The target was guanylate kinase from Paenibacillaceae.

Target sequence: MSFSIVVFQGPSASGKSTLQARLGVPKIVTWTSRQPRAGEQDGVDYHFATREQIELMFRQGLMLEMSEYRNNLYGTSISSIEDAGKDGQVRSTVMDAPGAKLVKDKWGDRVLLIGVLADREQLAKRLFDRKVSIAEQEQRLLSYDQEKSALSACDLIIHNSEGQLRTAEKVIDFIREGITHATRP

Starting binder: MSSLEEFIQYLEELAELLKREGSPPLAFLVEVALERIKKRSSSDDDDDDATDDVVSDFRAALEQMRPATKSKRFFWDVQDDFFFLKIA

Co-folded model of the target and the binder:
Amino acid sequence: MSFSIVVFQGPSASGKSTLQARLGVPKIVTWTSRQPRAGEQDGVDYHFATREQIELMFRQGLMLEMSEYRNNLYGTSISSIEDAGKDGQVRSTVMDAPGAKLVKDKWGDRVLLIGVLADREQLAKRLFDRKVSIAEQEQRLLSYDQEKSALSACDLIIHNSEGQLRTAEKVIDFIREGITHATRP
Amino acid sequence: MSSLEEFIQYLEELAELLKREGSPPLAFLVEVALERIKKRSSSDDDDDDATDDVVSDFRAALEQMRPATKSKRFFWDVQDDFFFLKIA
Repeated sequence: MSFSIVVFQGPSASGKSTLQARLGVPKIVTWTSRQPRAGEQDGVDYHFATREQIELMFRQGLMLEMSEYRNNLYGTSISSIEDAGKDGQVRSTVMDAPGAKLVKDKWGDRVLLIGVLADREQLAKRLFDRKVSIAEQEQRLLSYDQEKSALSACDLIIHNSEGQLRTAEKVIDFIREGITHATRP
Repeated sequence: MSSLEEFIQYLEELAELLKREGSPPLAFLVEVALERIKKRSSSDDDDDDATDDVVSDFRAALEQMRPATKSKRFFWDVQDDFFFLKIA
């Protein structure tokens, strides 16, 4: 198998998570400082740790990226990426453009980097249909041109505008079939 | 040469180009698809319609795999009709 990790990148509301779910491979296990919810398992859903532990990992250079959301830290460790594929399973993650570039630069051909794109007007419509305020729509789409330009680093780009959804699904199915074939014989 | 034979030759050349100058991950996926197409076409008594369906589905997936920008060096950017013209 040439690659062990699939990274999805692209603008907000482009459909990255939907296509990731259709690909159907396990996600990379990342780190969080929030408490586990009912049914979540350490080492499966997240590596659950304290804020201090995650901050220490970042200072020690063990985290590729770290972010904060609603007073909890979230991060992707180098070991989570390096461990991808060791059990014979391809894993996937969603990253922003800087994170995706870092991972592709560091691990090269172990990474299948997939851009997901839709027309700006369609992204605006999706946000509007989800009742996102006009101000928030503008904020989320402010970086569209920059995010589109960043897709030049991807191995492939899936176009996921209205009218392209079935074809986008076929591309994901093609990738999944390739992964499944390689792991079976 | 049949339409299927032409498509197989295209995929073989695509996989070699991707390995050398583009994306080894994509080359791998193309090679797996090629193996499946060859196995199905050589071992089956099935009519051409079933084979055409597989080719049609894969062709549609290939069209979506083209990169959005011309700055990337892998052959998808070079494939904007120019590569196909050189093969034909």

Every structure and binding outcome described here was predicted by computation rather than measured.

The first mutant made two changes to the binder, V32L and T69D, and the outcome was a large decline in predicted binding. V32, in helix 2, had rested against target G178 and H181, while T69, in helix 4, had no stable contact. The mutant could not be placed reliably on the target. Glycine lets a neighboring helix come very close, so leucine may have been too long, though T69D could also have been responsible. The starting design remained the current lead.

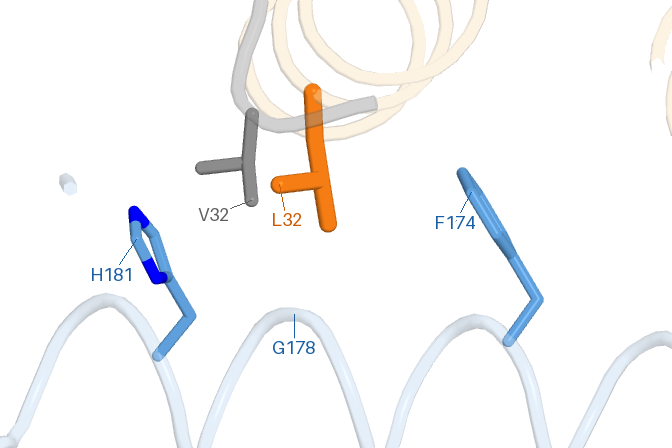
V32L, with the old side chain in gray, the new one in orange and target F174, G178 and H181 in blue. These views use one predicted model apiece and draw its polar contacts as dashes; only those that persist from model to model count as bonds in the text.

With F58L and Q64A in helix 3, the binder was predicted to outbind the current lead, and both changes were kept. L58 lay against target F174, as the phenylalanine had. Q64 had hydrogen-bonded to the backbone of target H159 and touched V171, whereas alanine only grazed target I157, T167 and V171. Binder A33 also lost contact with target F174. Smaller side chains may have let the helix settle more comfortably, but the contacts showed no clear gain.

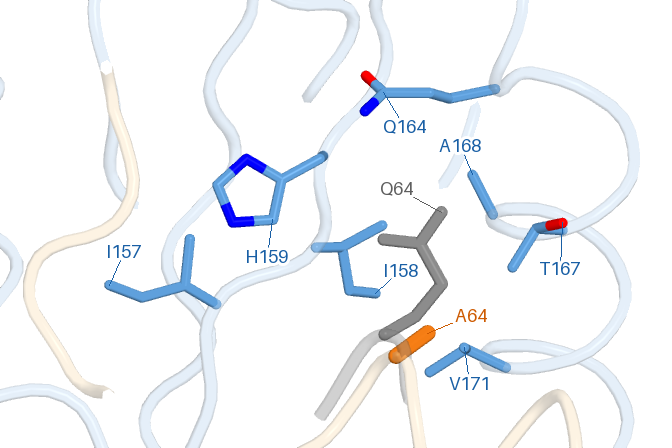
Q64A beside target I157, H159, T167 and V171.

With D53E, the modelled binder held the target about as firmly as the current lead, and the change was dropped. Neither acid made a lasting contact from this helix 3 position, so carrying the same charge on a longer side chain probably offered nothing.

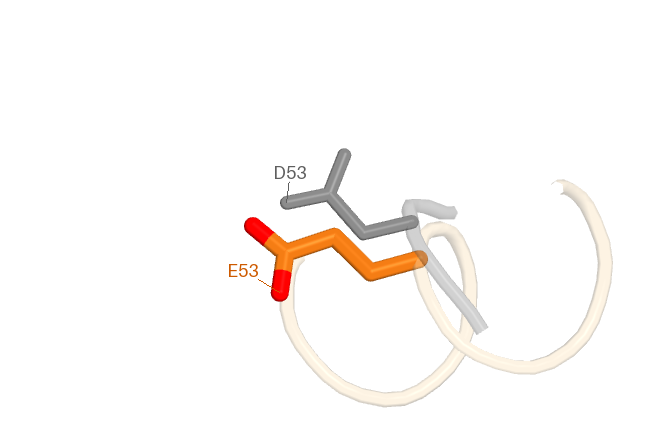
D53E, with no target residue near enough to draw.

When R36Q and D44G were made, the binder was predicted to bind about equally well, and the current lead stood. In helix 2, glutamine preserved the arginine's packing against target H181 but gave up its salt bridge to E177. Binder position 44, in a loop, engaged the target in neither form. The salt bridge therefore seemed to be worth little, as is common for charge pairs exposed to water.

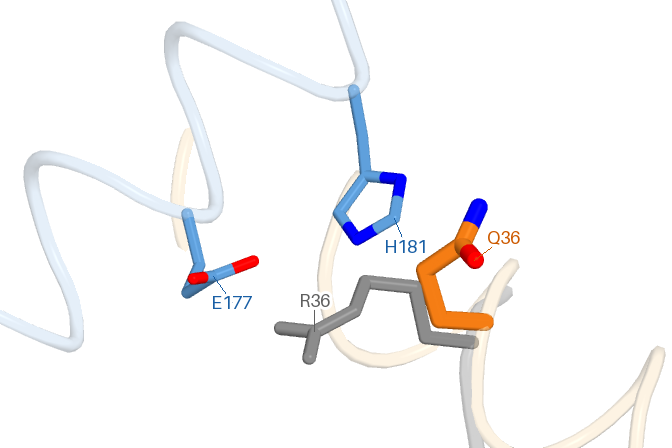
R36Q beside target E177 and H181.

The next changes were P25T and D81R. Predicted binding declined, and neither was kept. P25, early in helix 2, had nestled against target F3, D109 and L112. Threonine exchanged the L112 contact for a hydrogen bond to target D155, perhaps poor compensation for lost nonpolar packing. Binder position 81, in helix 4, had no stable contact before or after, but its charge reversal could not be excluded as a cause.

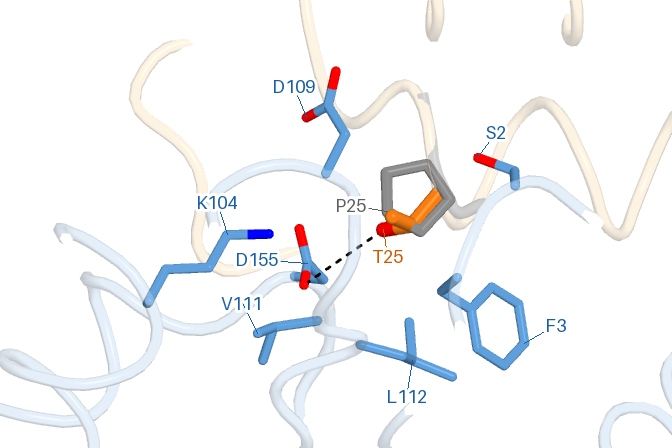
P25T among target F3, D109, L112 and D155.

With S23N in place, the binder was predicted to underperform the current lead, which was retained. S23, in the loop before helix 2, had packed against target D155 and hydrogen-bonded to it. Asparagine merely brushed that aspartate, and a new hydrogen bond from binder E35 to target H181 did not make up the difference. In this pose, the short hydroxyl side chain probably fitted the spacing better than a longer amide.

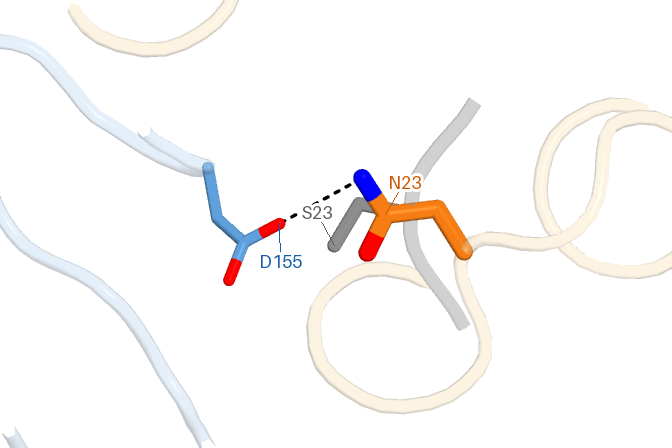
S23N beside target D155.

With L29V, L58I and M65Y, the modelled binder held the target less firmly, and all three were discarded. L29, in helix 2, had reached target F3, F174, I175 and G178, but the shorter valine reached only F3 and F174. I58 still met target F174. In the loop after helix 3, M65 had touched target L156, V171 and F174, of which tyrosine kept only L156. The binder shifted, separating its D57 from target K170 and its A61 from target V171. Thinner hydrophobic packing was a plausible cause, though no single change could be blamed.

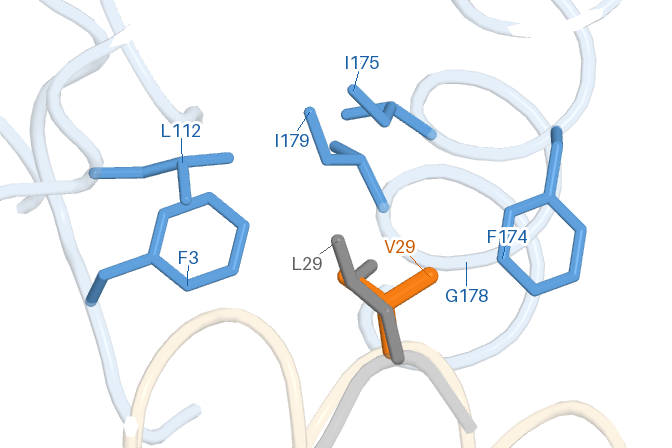
L29V facing target F3, F174, I175 and G178.

When F84H was made, the binder was predicted to bind better, and it became the current lead. Neither residue at this helix 4 position made a persistent target contact, yet the pose moved. Binder L26 reached target L112, S56 hydrogen-bonded to target K170, and the backbone of A64 hydrogen-bonded to that of target I157. In exchange, binder S23 and A61 stopped packing against target D155 and V171, respectively, and D57 lost its salt bridge to target K170. The benefit was presumably indirect, perhaps arising from how the binder's helices sat together.

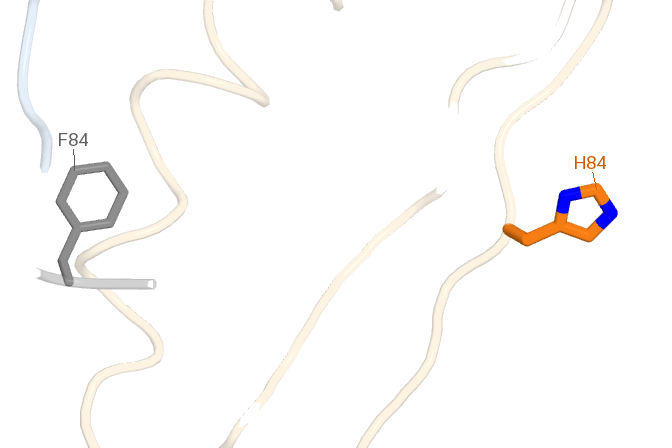
F84H, with the old binder laid onto the new pose and no target residue near enough to draw.

Helix 2 then received P24Y, P25H and R36L. The outcome was a steep decline in predicted binding, and the current lead stood. Y24 lost the proline's contact with target D109. H25 kept target F3 and L112, traded D109 for D155 and hydrogen-bonded to the V111 backbone. L36 lay against target F174 and E177, where arginine had met E177 and H181. Binder F28, V32 and A33 gained packing, but S23 lost its hydrogen bond to target D155, and L26 left target L112 and D155. Loosening around the start of the helix may have outweighed the gains farther along.

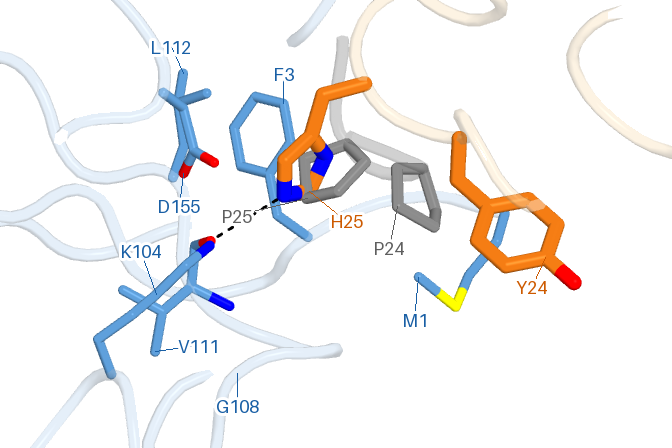
P25H and P24Y near target F3, V111, L112 and D155.

With P24Y and E35H in place, the binder was predicted to fall short of the current lead, and the pair was dropped. Y24 touched target D109 as proline had, and binder position 35, in helix 2, still had no regular partner. The hydrogen bond from binder S23 to target D155 was again lost, as was the packing of L26 against target L112. This suggested that the bulky tyrosine disturbed its neighbors in this pose.

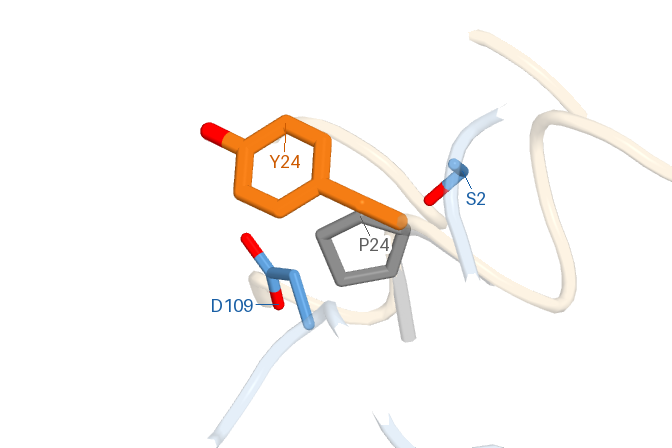
P24Y beside target S2 and D109.

With L29W, R36K and P67V, the modelled binder held the target far less firmly, and the mutant was rejected. It had no dependable pose. L29 had filled the space among target F3, F174, I175 and G178, where tryptophan was probably too large. However, R36 had touched target E177 and H181, and loop residue P67 had touched target I157, so those changes may also have hurt.

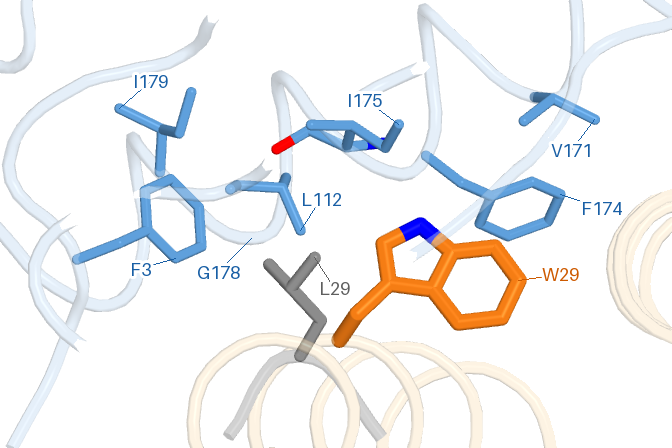
L29W among target F3, F174, I175 and G178.

When P24Y, E35H and M65Y were made together, the binder was predicted to bind better and became the current lead. Y24 added target S2 to the D109 contact, and H35 packed against and hydrogen-bonded to target H181. Y65 kept the methionine's contact with target L156 but not F174. In the shifted pose, binder F28 gained target I175 and G178, P25 moved from target F3 and D109 to D155, and S23 lost its hydrogen bond.

Only M65Y separated this mutant from the weaker P24Y and E35H pair, so it made the difference here, possibly by reseating helix 2. It had not been enough to improve the mutant carrying L29V and L58I.

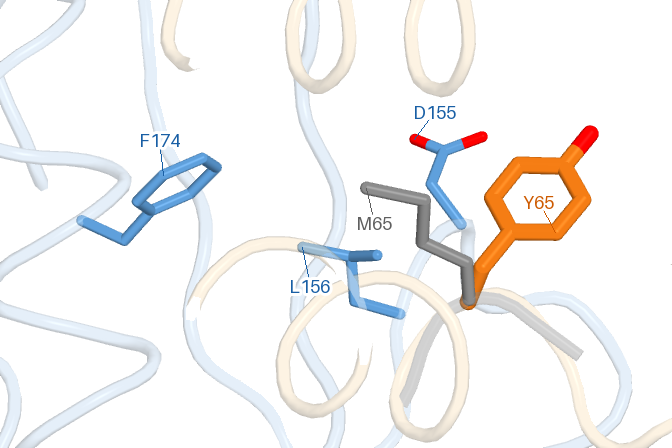
M65Y beside target D155, L156 and F174.

The binder next received E31M, A33V and Y65P. Predicted binding dropped sharply, and none was kept. In helix 2, E31 had only skimmed target M1 and A33 had skimmed target F174, while Y65 had leaned on target L156. No reliable complex emerged. Valine may have crowded the target's ring, or proline may have distorted the loop's backbone.

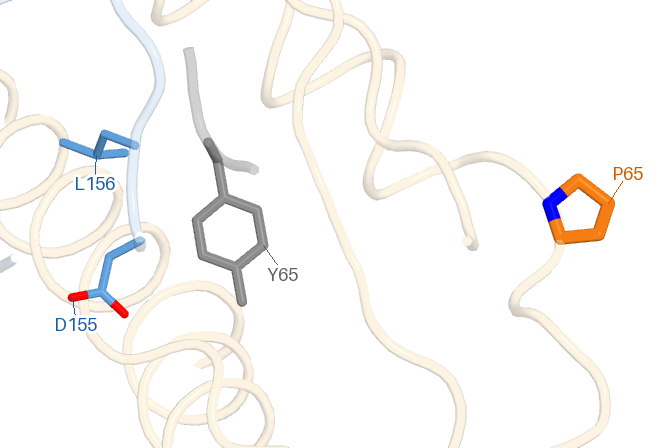
Y65P near target D155 and L156, with the mutant laid onto the earlier design's pose.

With Y24F and F28I in place, the binder was predicted to fall far behind the current lead, which was retained. Y24 had touched target S2 and D109, and F28, also in helix 2, had spanned target M1, F3, I175 and G178. The mutant's position on the target was uncertain. Isoleucine probably could not cover that broad patch as a flat ring did, though losing the tyrosine hydroxyl beside polar residues may also have mattered.

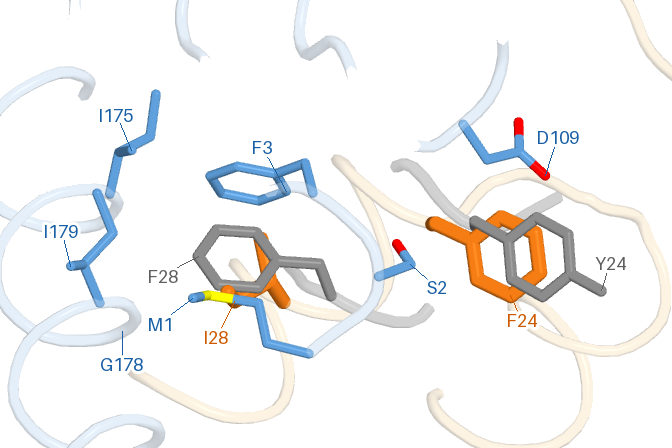
F28I and Y24F near target M1, S2, F3, D109, I175 and G178.

With P25H and R36L, the modelled binder held the target more firmly and became the current lead. P25 had touched target L112 and D155, whereas histidine lay against L112 and D109 and hydrogen-bonded to the V111 backbone, which a proline side chain cannot do. L36 gave up the arginine's salt bridge but packed against target F174 and E177, and binder K39 took over the pairing with E177. The same changes had fared badly with P24Y before H35 and Y65 were present, so their value seemed to depend on how helix 2 was seated.

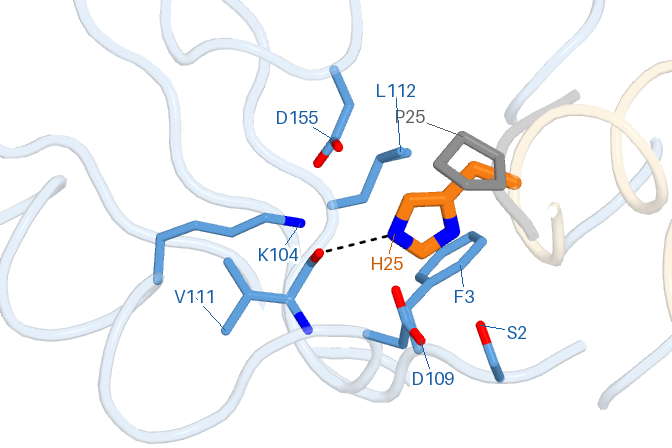
P25H among target D109, V111, L112 and D155.

When A33F was made, the binder was predicted to bind far worse, and the change was discarded. A33 had sat directly against target F174, and the mutant gave no trustworthy pose. There was most likely room for a methyl group here but not for another ring.

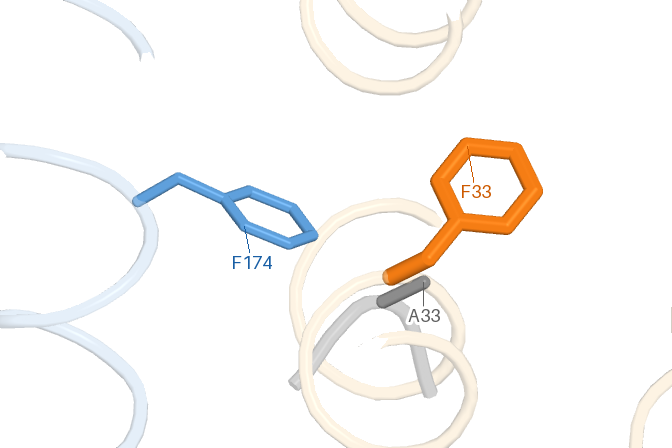
A33F facing target F174.

The best design overall carried P24Y, P25H, E35H, R36L, F58L, Q64A, M65Y and F84H. It had a confidently modelled interface and was predicted to bind far better than the start.

Final binder: MSSLEEFIQYLEELAELLKREGSYHLAFLVEVALHLIKKRSSSDDDDDDATDDVVSDLRAALEAYRPATKSKRFFWDVQDDFFHLKIA

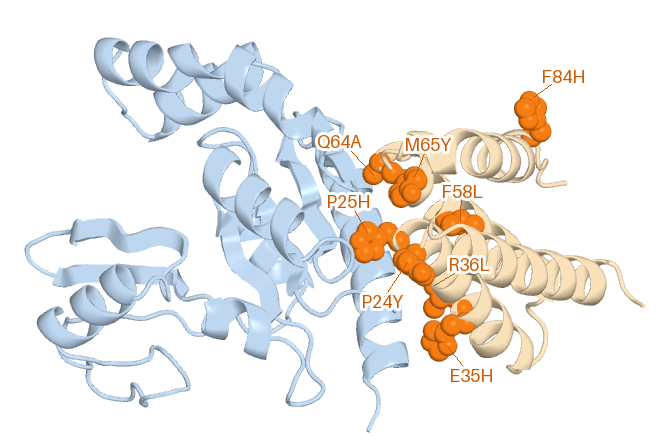
The final complex, with the target in pale blue, the binder in pale orange and side chains that differ from the start as orange spheres.

The predictions favored a close nonpolar fit around target F174 and G178, built from binder L29, V32, A33, L36, L58 and A61, with an aromatic ring at 28 extending toward target M1 and F3. Polar contacts bordered this core: binder H25 with the target V111 backbone, H35 with target H181, K39 with target E177, and S56 and D57 with target K170. Binder A64 and R66 added backbone hydrogen bonds to target I157 and D155, respectively. Y24 and H35 were favored only in the company of Y65, and H25 and L36 only once all three were in place.

The predictions disfavored a large ring at binder position 33 and asparagine at 23. Less certainly, because other changes came with them, they also argued against enlarging V32, resizing L29 in either direction, removing the ring at 28 and putting proline at 65.